The surface that the binder covers is mostly helical, with a short loop at one side. It mixes charged and polar side chains with tyrosines, methionines and isoleucines, so it offers both hydrogen-bonding partners and nonpolar patches. It belongs to a No apical meristem-associated C-terminal domain-containing protein from Dichanthelium oligosanthes, and the sequence used may be just one domain of that protein. The binder is a nanobody with three recognition loops, CDR1, CDR2 and CDR3, numbered sequentially along the chain rather than by an antibody convention. Every structure and every effect on binding described here is computed, and none is measured.

The target sequence is MKVSDEWRQDFQRKIELKEKAVQQVDREYALRERDMDYKIMMTNTDNLNPAQRQYIMMQQTEILRKFGINDRPS

The starting nanobody, for which no reliable bound arrangement is predicted, is QVQLQESGGGLVAAGGSLRLSCAASGNISSIRLMGWYRQAPGKERELVASISSRGFPFYADSVKGRFTISRDNAKNTVYLAMASLKPEDTAVYYCAAALDLESVLAFLRGEAGFYWGQGTQVTVSS

Predicted starting complex, target first:
């Protein structure tokens, strides 16, 4: 069974578009997660009540652990 | 949509113990924070305890050492074990849950923007 060159090229193009769409959804999810982590790391704890401060500081600790930034000699 | 169902309230003598439960249901993928508020007649509601999805608890000073919060993520259920109960612990206890950062901060500040249960009465007699 022979597929014409036009059909083969069209099929290839559709596969590439689908792969790019999947990659875009994964990228958008990663960017949303990074943006959440950034908001948490940029949260000023001076204006937080004790419950909020504990929550944010624990989240910051977990984010630093995720990226291997727990202990830096300086 | 998240629904919260409290249970375990009741009447208990001073020095006694109770265990509250709250099960969350509905369209939830992740609840970032669950916990308990209480409101006594004529008083402002106050945060009692909260627990993050990773199990990190917070307690109000008035209950620290007497209450223990815990969480079963598989059941989306939070528990409040209350020991050494005092008459001033008498209140309606509300389960609450927050799904995003803004709702967590509102929860921990005592403002609107998170989910509530209908409450369960705890009465501590002298």
């Amino acid at each position: 069974m022979k597929v014409s060159d036009e059909w083969r090229q069209d099929f290839q193009r559709k596969i590439e578009l689908k792969e790019k769409a999947v990659q875009q959804v994964d990228r958008e999810y990663a960017l949303r997660e990074r943006d959440m982590d950034y908001k948490i790391m940029m949260t000023n704890t001076d204006n937080l009540n004790p419950a909020q401060r504990q929550y944010i500081m624990m989240q910051q600790t977990e984010i630093l652990r995720k990226f291997g930034i727990n202990d830096r000699p300086s | 949509q998240v629904q919260l169902q409290e249970s375990g309230g009741g009447l208990v003598a001073a020095g006694g113990s109770l265990r509250l439960s709250c099960a969350a249901s509905g369209n939830i993928s992740s609840i970032r924070l669950m916990g308990w508020y209480r409101q006594a007649p004529g008083k402002e509601r106050e945060l009692v305890a909260s627990i993050s999805s990773r199990g990190f608890p917070f307690y109000a000073d008035s209950v620290k050492g007497r209450f223990t919060i815990s969480r079963d993520n598989a059941k989306n259920t939070v528990y409040l074990a209350m020991a050494s109960l005092k008459p001033e612990d008498t209140a309606v206890y509300y389960c609450a849950a927050a799904l995003d950062l803004e709702s967590v901060l509102a929860f921990l500040r005592g403002e609107a923007g998170f989910y509530w249960g209908q409450g369960t009465q705890v009465t501590v007699s002298s």

The first mutant changes S to R at position 29, in CDR1. Since the starting design has no settled place on the target, no contacts can be assigned to the serine. In this variant, the predicted interaction with the target is strengthened. The arginine forms a salt bridge with target D26 and packs against target Y29, with which it also shares a backbone hydrogen bond. Arginine probably suits the spot because its long stem can lie along an aromatic ring while its charged tip reaches an acid. This mutant becomes the best design so far.

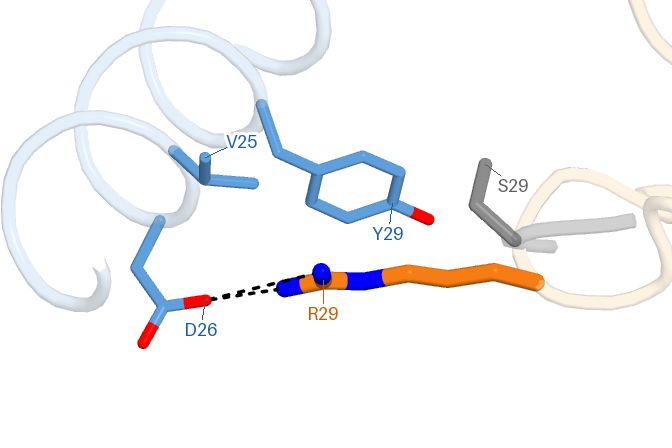
S to R at position 29 is shown near target V25, D26 and Y29, with the old side chain gray, the new one orange and the target's residues blue. Dashes in these pictures mark polar contacts in a single prediction; a bond that most other predictions lack is treated as absent in the text.

The next mutant combines R to S at position 29 with two CDR2 changes, R to S at position 54 and F to I at position 58. Binder R29 holds the salt bridge just described, R54 grazes target Q59 and E62, and F58 rests on target A51 and Q54. Under these changes, predicted binding is far worse, and the nanobody no longer docks convincingly. Giving up the arginine that brought the earlier gain is a likely cause, although the CDR2 changes may contribute.

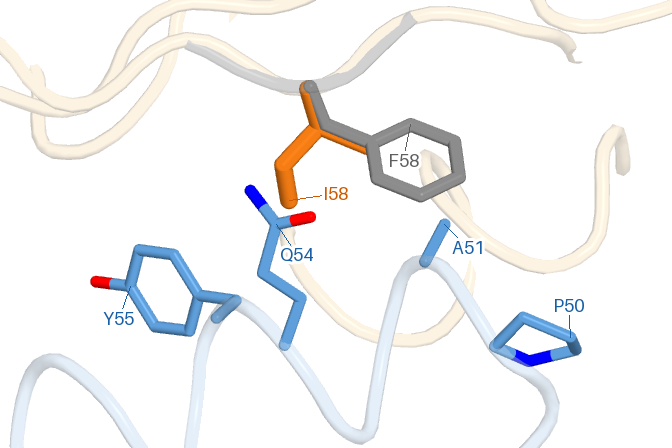
F to I at position 58 is shown beside target P50, A51, Q54 and Y55.

With R29 retained, another mutant changes R to Y at position 32 in CDR1, and L to A at position 101 and L to N at position 108 in CDR3. Binder R32 pairs with target E33 and leans on M36. L101 lies against target M36, K39 and I40, while L108 covers A51, Q52 and Y55 and shares a backbone hydrogen bond with N49. The computed outcome is a large loss of binding, with no dependable placement on the target. Shortening one leucine and making the other polar plausibly strips away nonpolar packing, but the removal of the salt bridge could also matter.

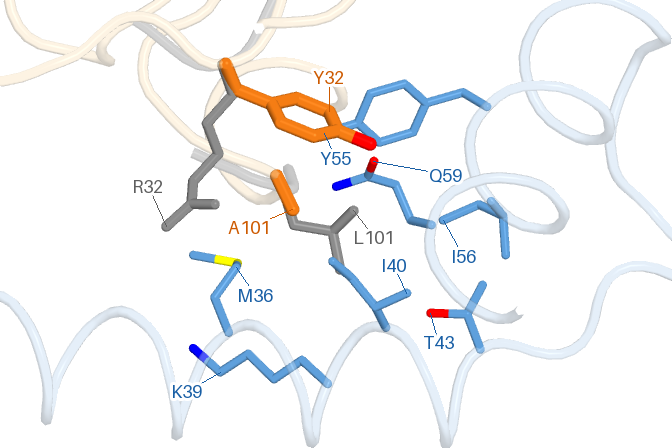
R to Y at position 32 and L to A at position 101 are shown with target residues including M36, K39, I40 and Y55.

Three changes within CDR3 follow: V to S at position 104, L to M at position 105 and L to I at position 108. V104 sits against target Y55, L105 packs against Q52 and I56 and has a backbone hydrogen bond to Q52, and L108 lies over A51, Q52 and Y55. The resulting nanobody is expected to be a far looser binder than the best design so far. No credible complex emerges. Two of the replacements remain hydrophobic, so either their shape matters or the polar serine is poorly tolerated beside Y55.

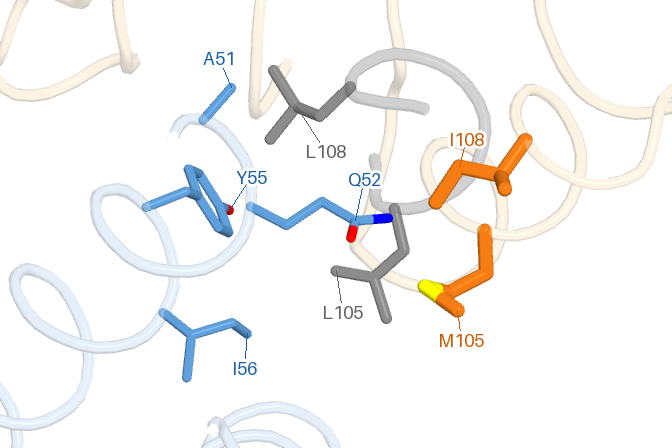
L to I at position 108 and L to M at position 105 are shown against target A51, Q52, Y55 and I56.

The next mutant carries G to S at position 55 and F to N at position 58 in CDR2, with L to S at position 99 in CDR3. Only F58, on target A51 and Q54, has lasting contacts beforehand. In this variant, the modelled interaction is strengthened. N58 hydrogen bonds to target Q54, while neither new serine engages the target steadily. Binder F56 now packs against Q54 too, and binder P57 gives up a backbone hydrogen bond to it. An amide is a natural partner for glutamine, which may explain the gain, though no change is tested alone. All three are carried forward in the new best design so far.

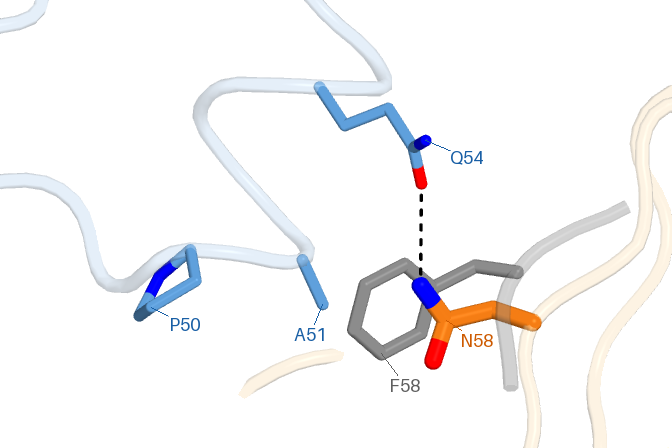
F to N at position 58 is shown beside target P50, A51 and Q54.

On this background come R to K at position 32, L to I at position 33 and L to T at position 108. Binder R32 now rests only on target M36, L33 in CDR1 touches Y55, and L108 keeps its place by N49, A51, Q52 and Y55. Under these changes, binding is predicted to be much worse, and the docking becomes uncertain. Isoleucine and threonine branch closer to the backbone than leucine does, so they may fit poorly around Y55. The lysine's share cannot be separated.

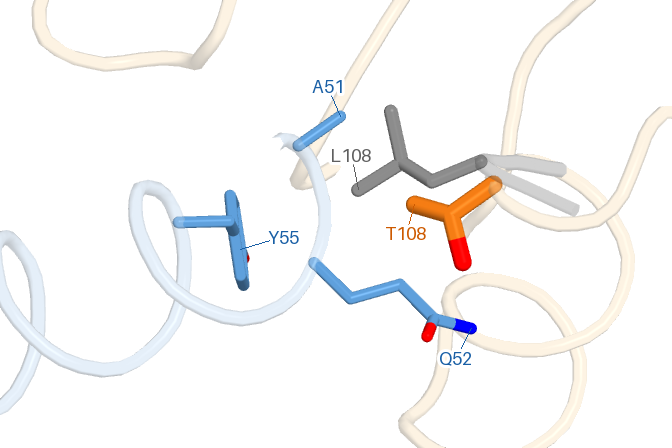
L to T at position 108 is shown near target A51, Q52 and Y55.

Another mutant stays within CDR1, with N to T at position 27, R to L at position 32 and L to V at position 33. N27 hydrogen bonds to target Y29, and the other two pack against target M36 and Y55, respectively. The predicted outcome is a large loss of binding, again without a trustworthy complex. The shorter side chains at positions 27 and 33 may fall short of the two tyrosines, but there are no new contacts to confirm this.

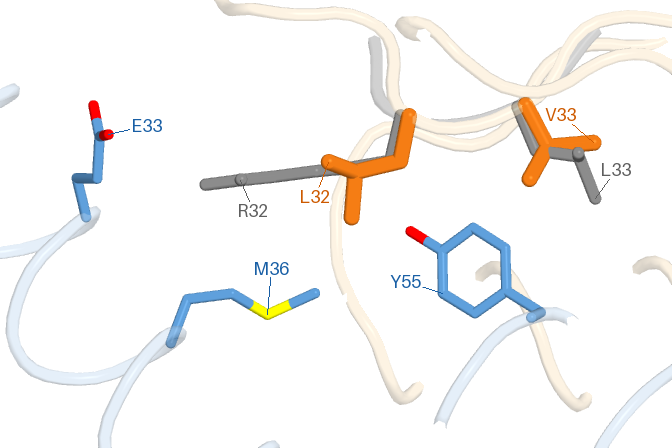
R to L at position 32 and L to V at position 33 are shown with target E33, M36 and Y55.

All three loops are altered by N to W at position 27, R to L at position 54 and L to E at position 101. N27 bonds to target Y29, R54 by now forms a salt bridge with target E62, and L101 lies on M36, K39 and I40. This nanobody is computed to bind far more loosely than the best design so far, and it finds no reliable position. It trades an amide for a bulky ring, removes a charge pair and brings an acid to a largely nonpolar patch, and any of these could be responsible.

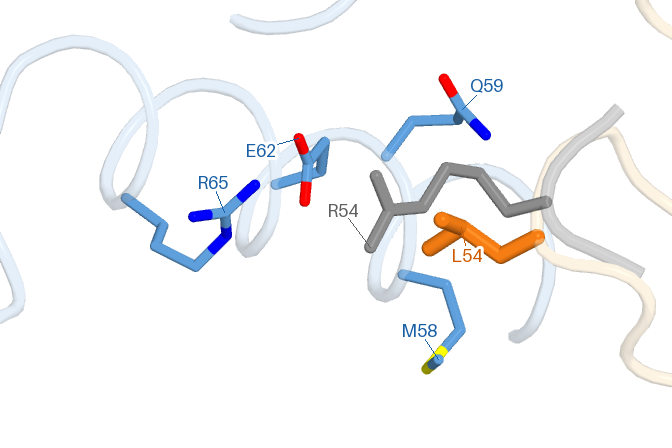
R to L at position 54 is shown near target M58, Q59, E62 and R65.

A single change comes next, L to D at position 33, where the leucine packs against target Y55. In this variant, the predicted interaction is weakened. The aspartate hydrogen bonds to Y55, as does binder R32, but binder S52 loses its packing on that ring and F56 leaves target Q54 and gains contact with E62. New hydrogen bonds need not make a better interface. Here they apparently fail to repay the lost nonpolar contact and the cost of drawing a charged group out of water. The leucine stays.

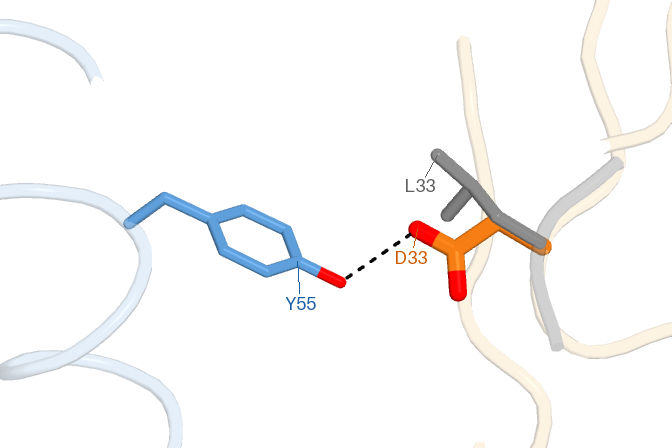
L to D at position 33 is shown beside target Y55.

The following mutant changes S to I at position 30, a CDR1 residue that just brushes target R32. Under this change, modelled binding is worse. The isoleucine makes only glancing contact with target E33, and binder L101 loses its packing on M36. In this setting the larger side chain seems to gain little while disturbing a contact elsewhere, and it is not kept.

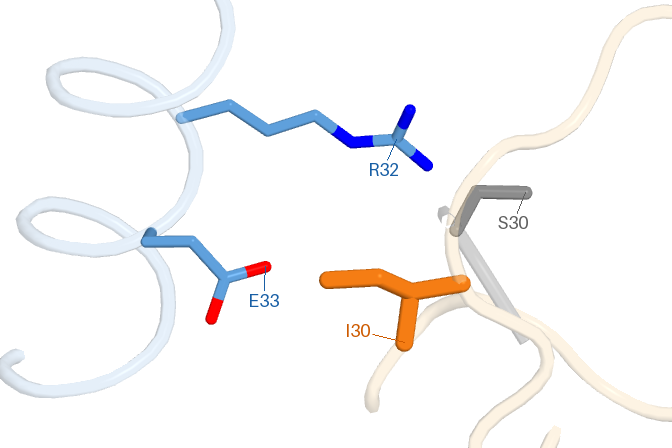
S to I at position 30 is shown near target R32 and E33.

In CDR2, P to T at position 57 replaces a residue that currently has no steady contact with the target. The predicted outcome is no real change in binding. The threonine grazes target Q54, and neighboring F56 stops packing against it. Position 57 appears peripheral enough to tolerate the swap, and the best design so far remains as it is.

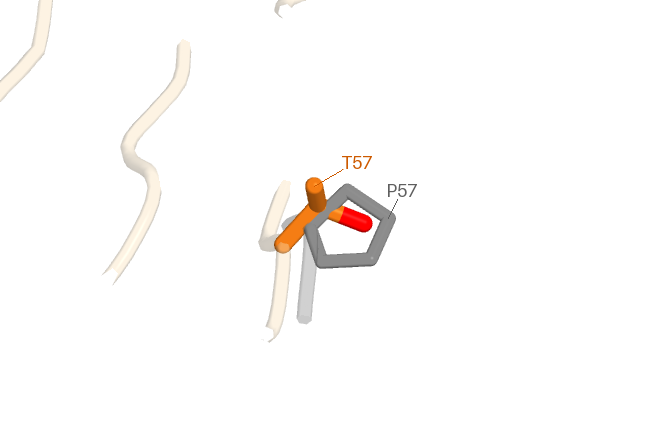
P to T at position 57 is shown, with no target residue close enough to be drawn.

The next mutant joins S to I at position 30 with R to Q at position 32 and F to D at position 114, in CDR3. Binder S30 brushes target R32, binder R32 rests on target M36, and F114 has no lasting contact. The result is expected to be a far tighter binder than the best design so far. I30 now packs against target R32, Q32 preserves the contact with M36, and D114 makes no steady contact. Because the isoleucine is unfavorable alone, the gain must involve one or both of its companions. Removing a positive charge near target R32 and K39 might help, but the contacts do not explain so large an effect. All three changes are carried forward.

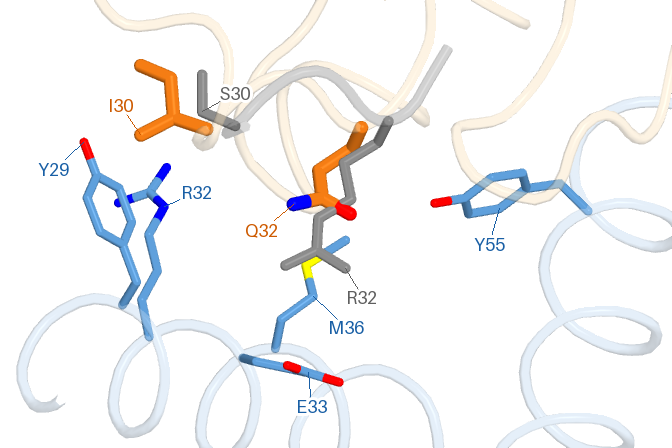
R to Q at position 32 and S to I at position 30 are shown with target Y29, R32, E33, M36 and Y55.

This design then receives R to G at position 54, S to N at position 99 and L to F at position 101. R54 packs against target E62 while lying near the like charge of K66, S99 now has a backbone hydrogen bond to target R32, and L101 spans M36, K39 and I40. In this variant, the computed interaction is greatly weakened. G54 and N99 make no steady contacts, and F101 keeps K39 and I40 but misses M36. Binder N27, I30 and F56 also lose their contacts with target Y29, R32 and Q54, respectively. Such scattered losses suggest that the whole nanobody sits differently.

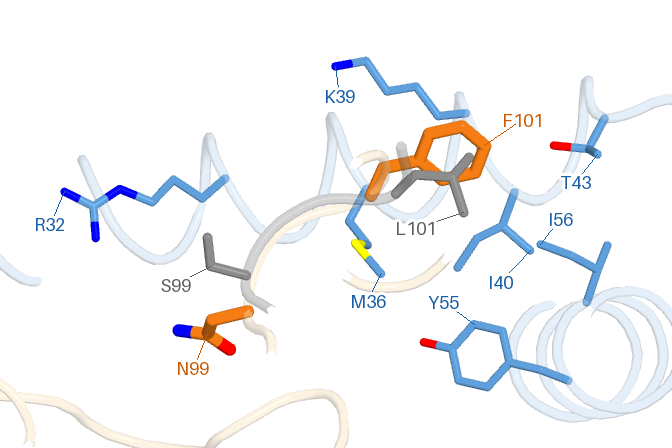
L to F at position 101 and S to N at position 99 are shown with target residues including R32, M36, K39 and I40.

Another mutant has only L to S at position 105, where the leucine packs against target Q52 and I56 and shares a backbone hydrogen bond with Q52. Under this change, predicted binding is far worse. The serine scarcely reaches Q52, the hydrogen bond and the I56 contact disappear, and binder F56 leaves target Q54. The leucine probably both fills a nonpolar space and holds the CDR3 backbone where it can bond.

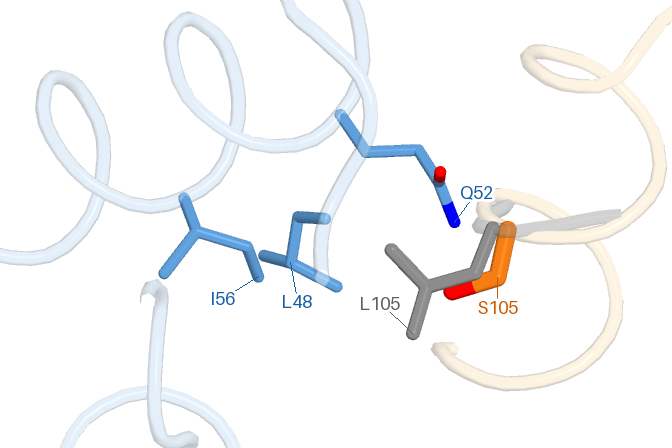
L to S at position 105 is shown beside target L48, Q52 and I56.

The next combination is L to F at position 33, F to I at position 56 and N to D at position 58. L33 touches target Y55, F56 lies on Q54 and M58, and N58 packs against A51 while hydrogen bonding to Q54. The modelled outcome is a large loss of binding. F33 still packs against Y55, but I56 only skims target M58 and Q59, and D58 has no steady partner. The contacts point toward CDR2, where isoleucine lacks the ring's broad face and aspartate lacks the amide's hydrogen bond donor, although neither change is isolated.

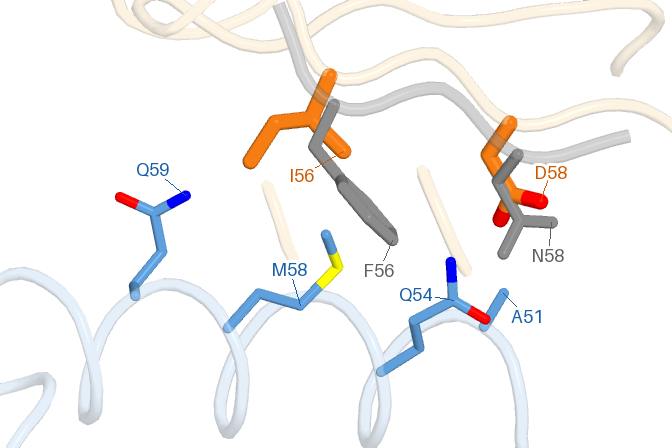
F to I at position 56 and N to D at position 58 are shown with target A51, Q54, M58 and Q59.

A further mutant carries R to T at position 54, F to R at position 56 and L to V at position 105. The original residues pack against target E62, against Q54 and M58, and against Q52 and I56, respectively. This nanobody is predicted to be a much looser binder than the best design so far, with no convincing bound arrangement. Valine may be too short at position 105, in keeping with the serine result, but the two CDR2 changes could be just as costly.

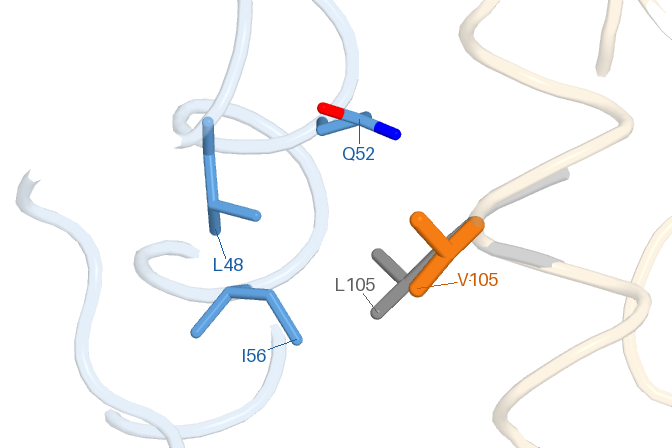
L to V at position 105 is shown beside target L48, Q52 and I56.

The best design overall is the one that combines R29, I30, Q32, S55, N58, S99 and D114. It is predicted to bind far better than the starting nanobody, though its modelled interface is only moderately certain.

Its sequence is QVQLQESGGGLVAAGGSLRLSCAASGNIRIIQLMGWYRQAPGKERELVASISSRSFPNYADSVKGRFTISRDNAKNTVYLAMASLKPEDTAVYYCAAASDLESVLAFLRGEAGDYWGQGTQVTVSS

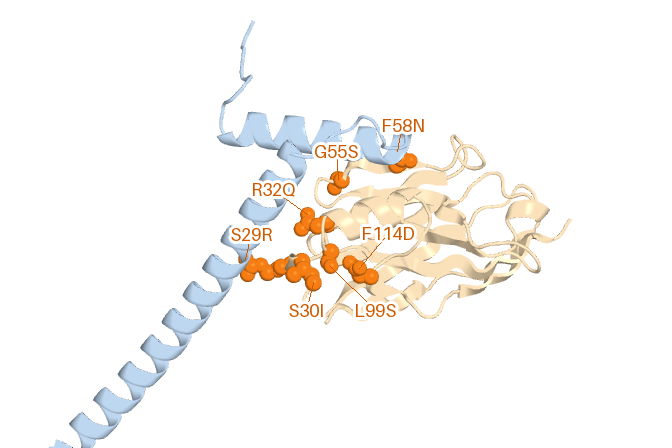
The whole final complex is shown with the target pale blue, the binder pale orange and the side chains that differ from the start as orange spheres.

For this target, the predictions favor a nonpolar center with matched polar groups around it. Binder L33, V104 and L108 gather around target Y55, L105 reaches Q52 and I56, and L101 covers M36, K39 and I40. Single changes support leucine at positions 105 and 33, whereas the case for keeping positions 101, 104 and 108 hydrophobic and unchanged rests on combined changes. At one edge, the predictions favor arginine at position 29, facing target D26 and Y29.

Less directly, they favor N27 beside target Y29, a long side chain such as R54 toward E62, and aromatic F56 with the amide of N58 around Q54. I30 is supported only in company with Q32 and D114, and position 57 tolerates threonine. What the predictions discourage is shrinking the central leucines or making them polar or charged, even when the replacement offers a new hydrogen bond.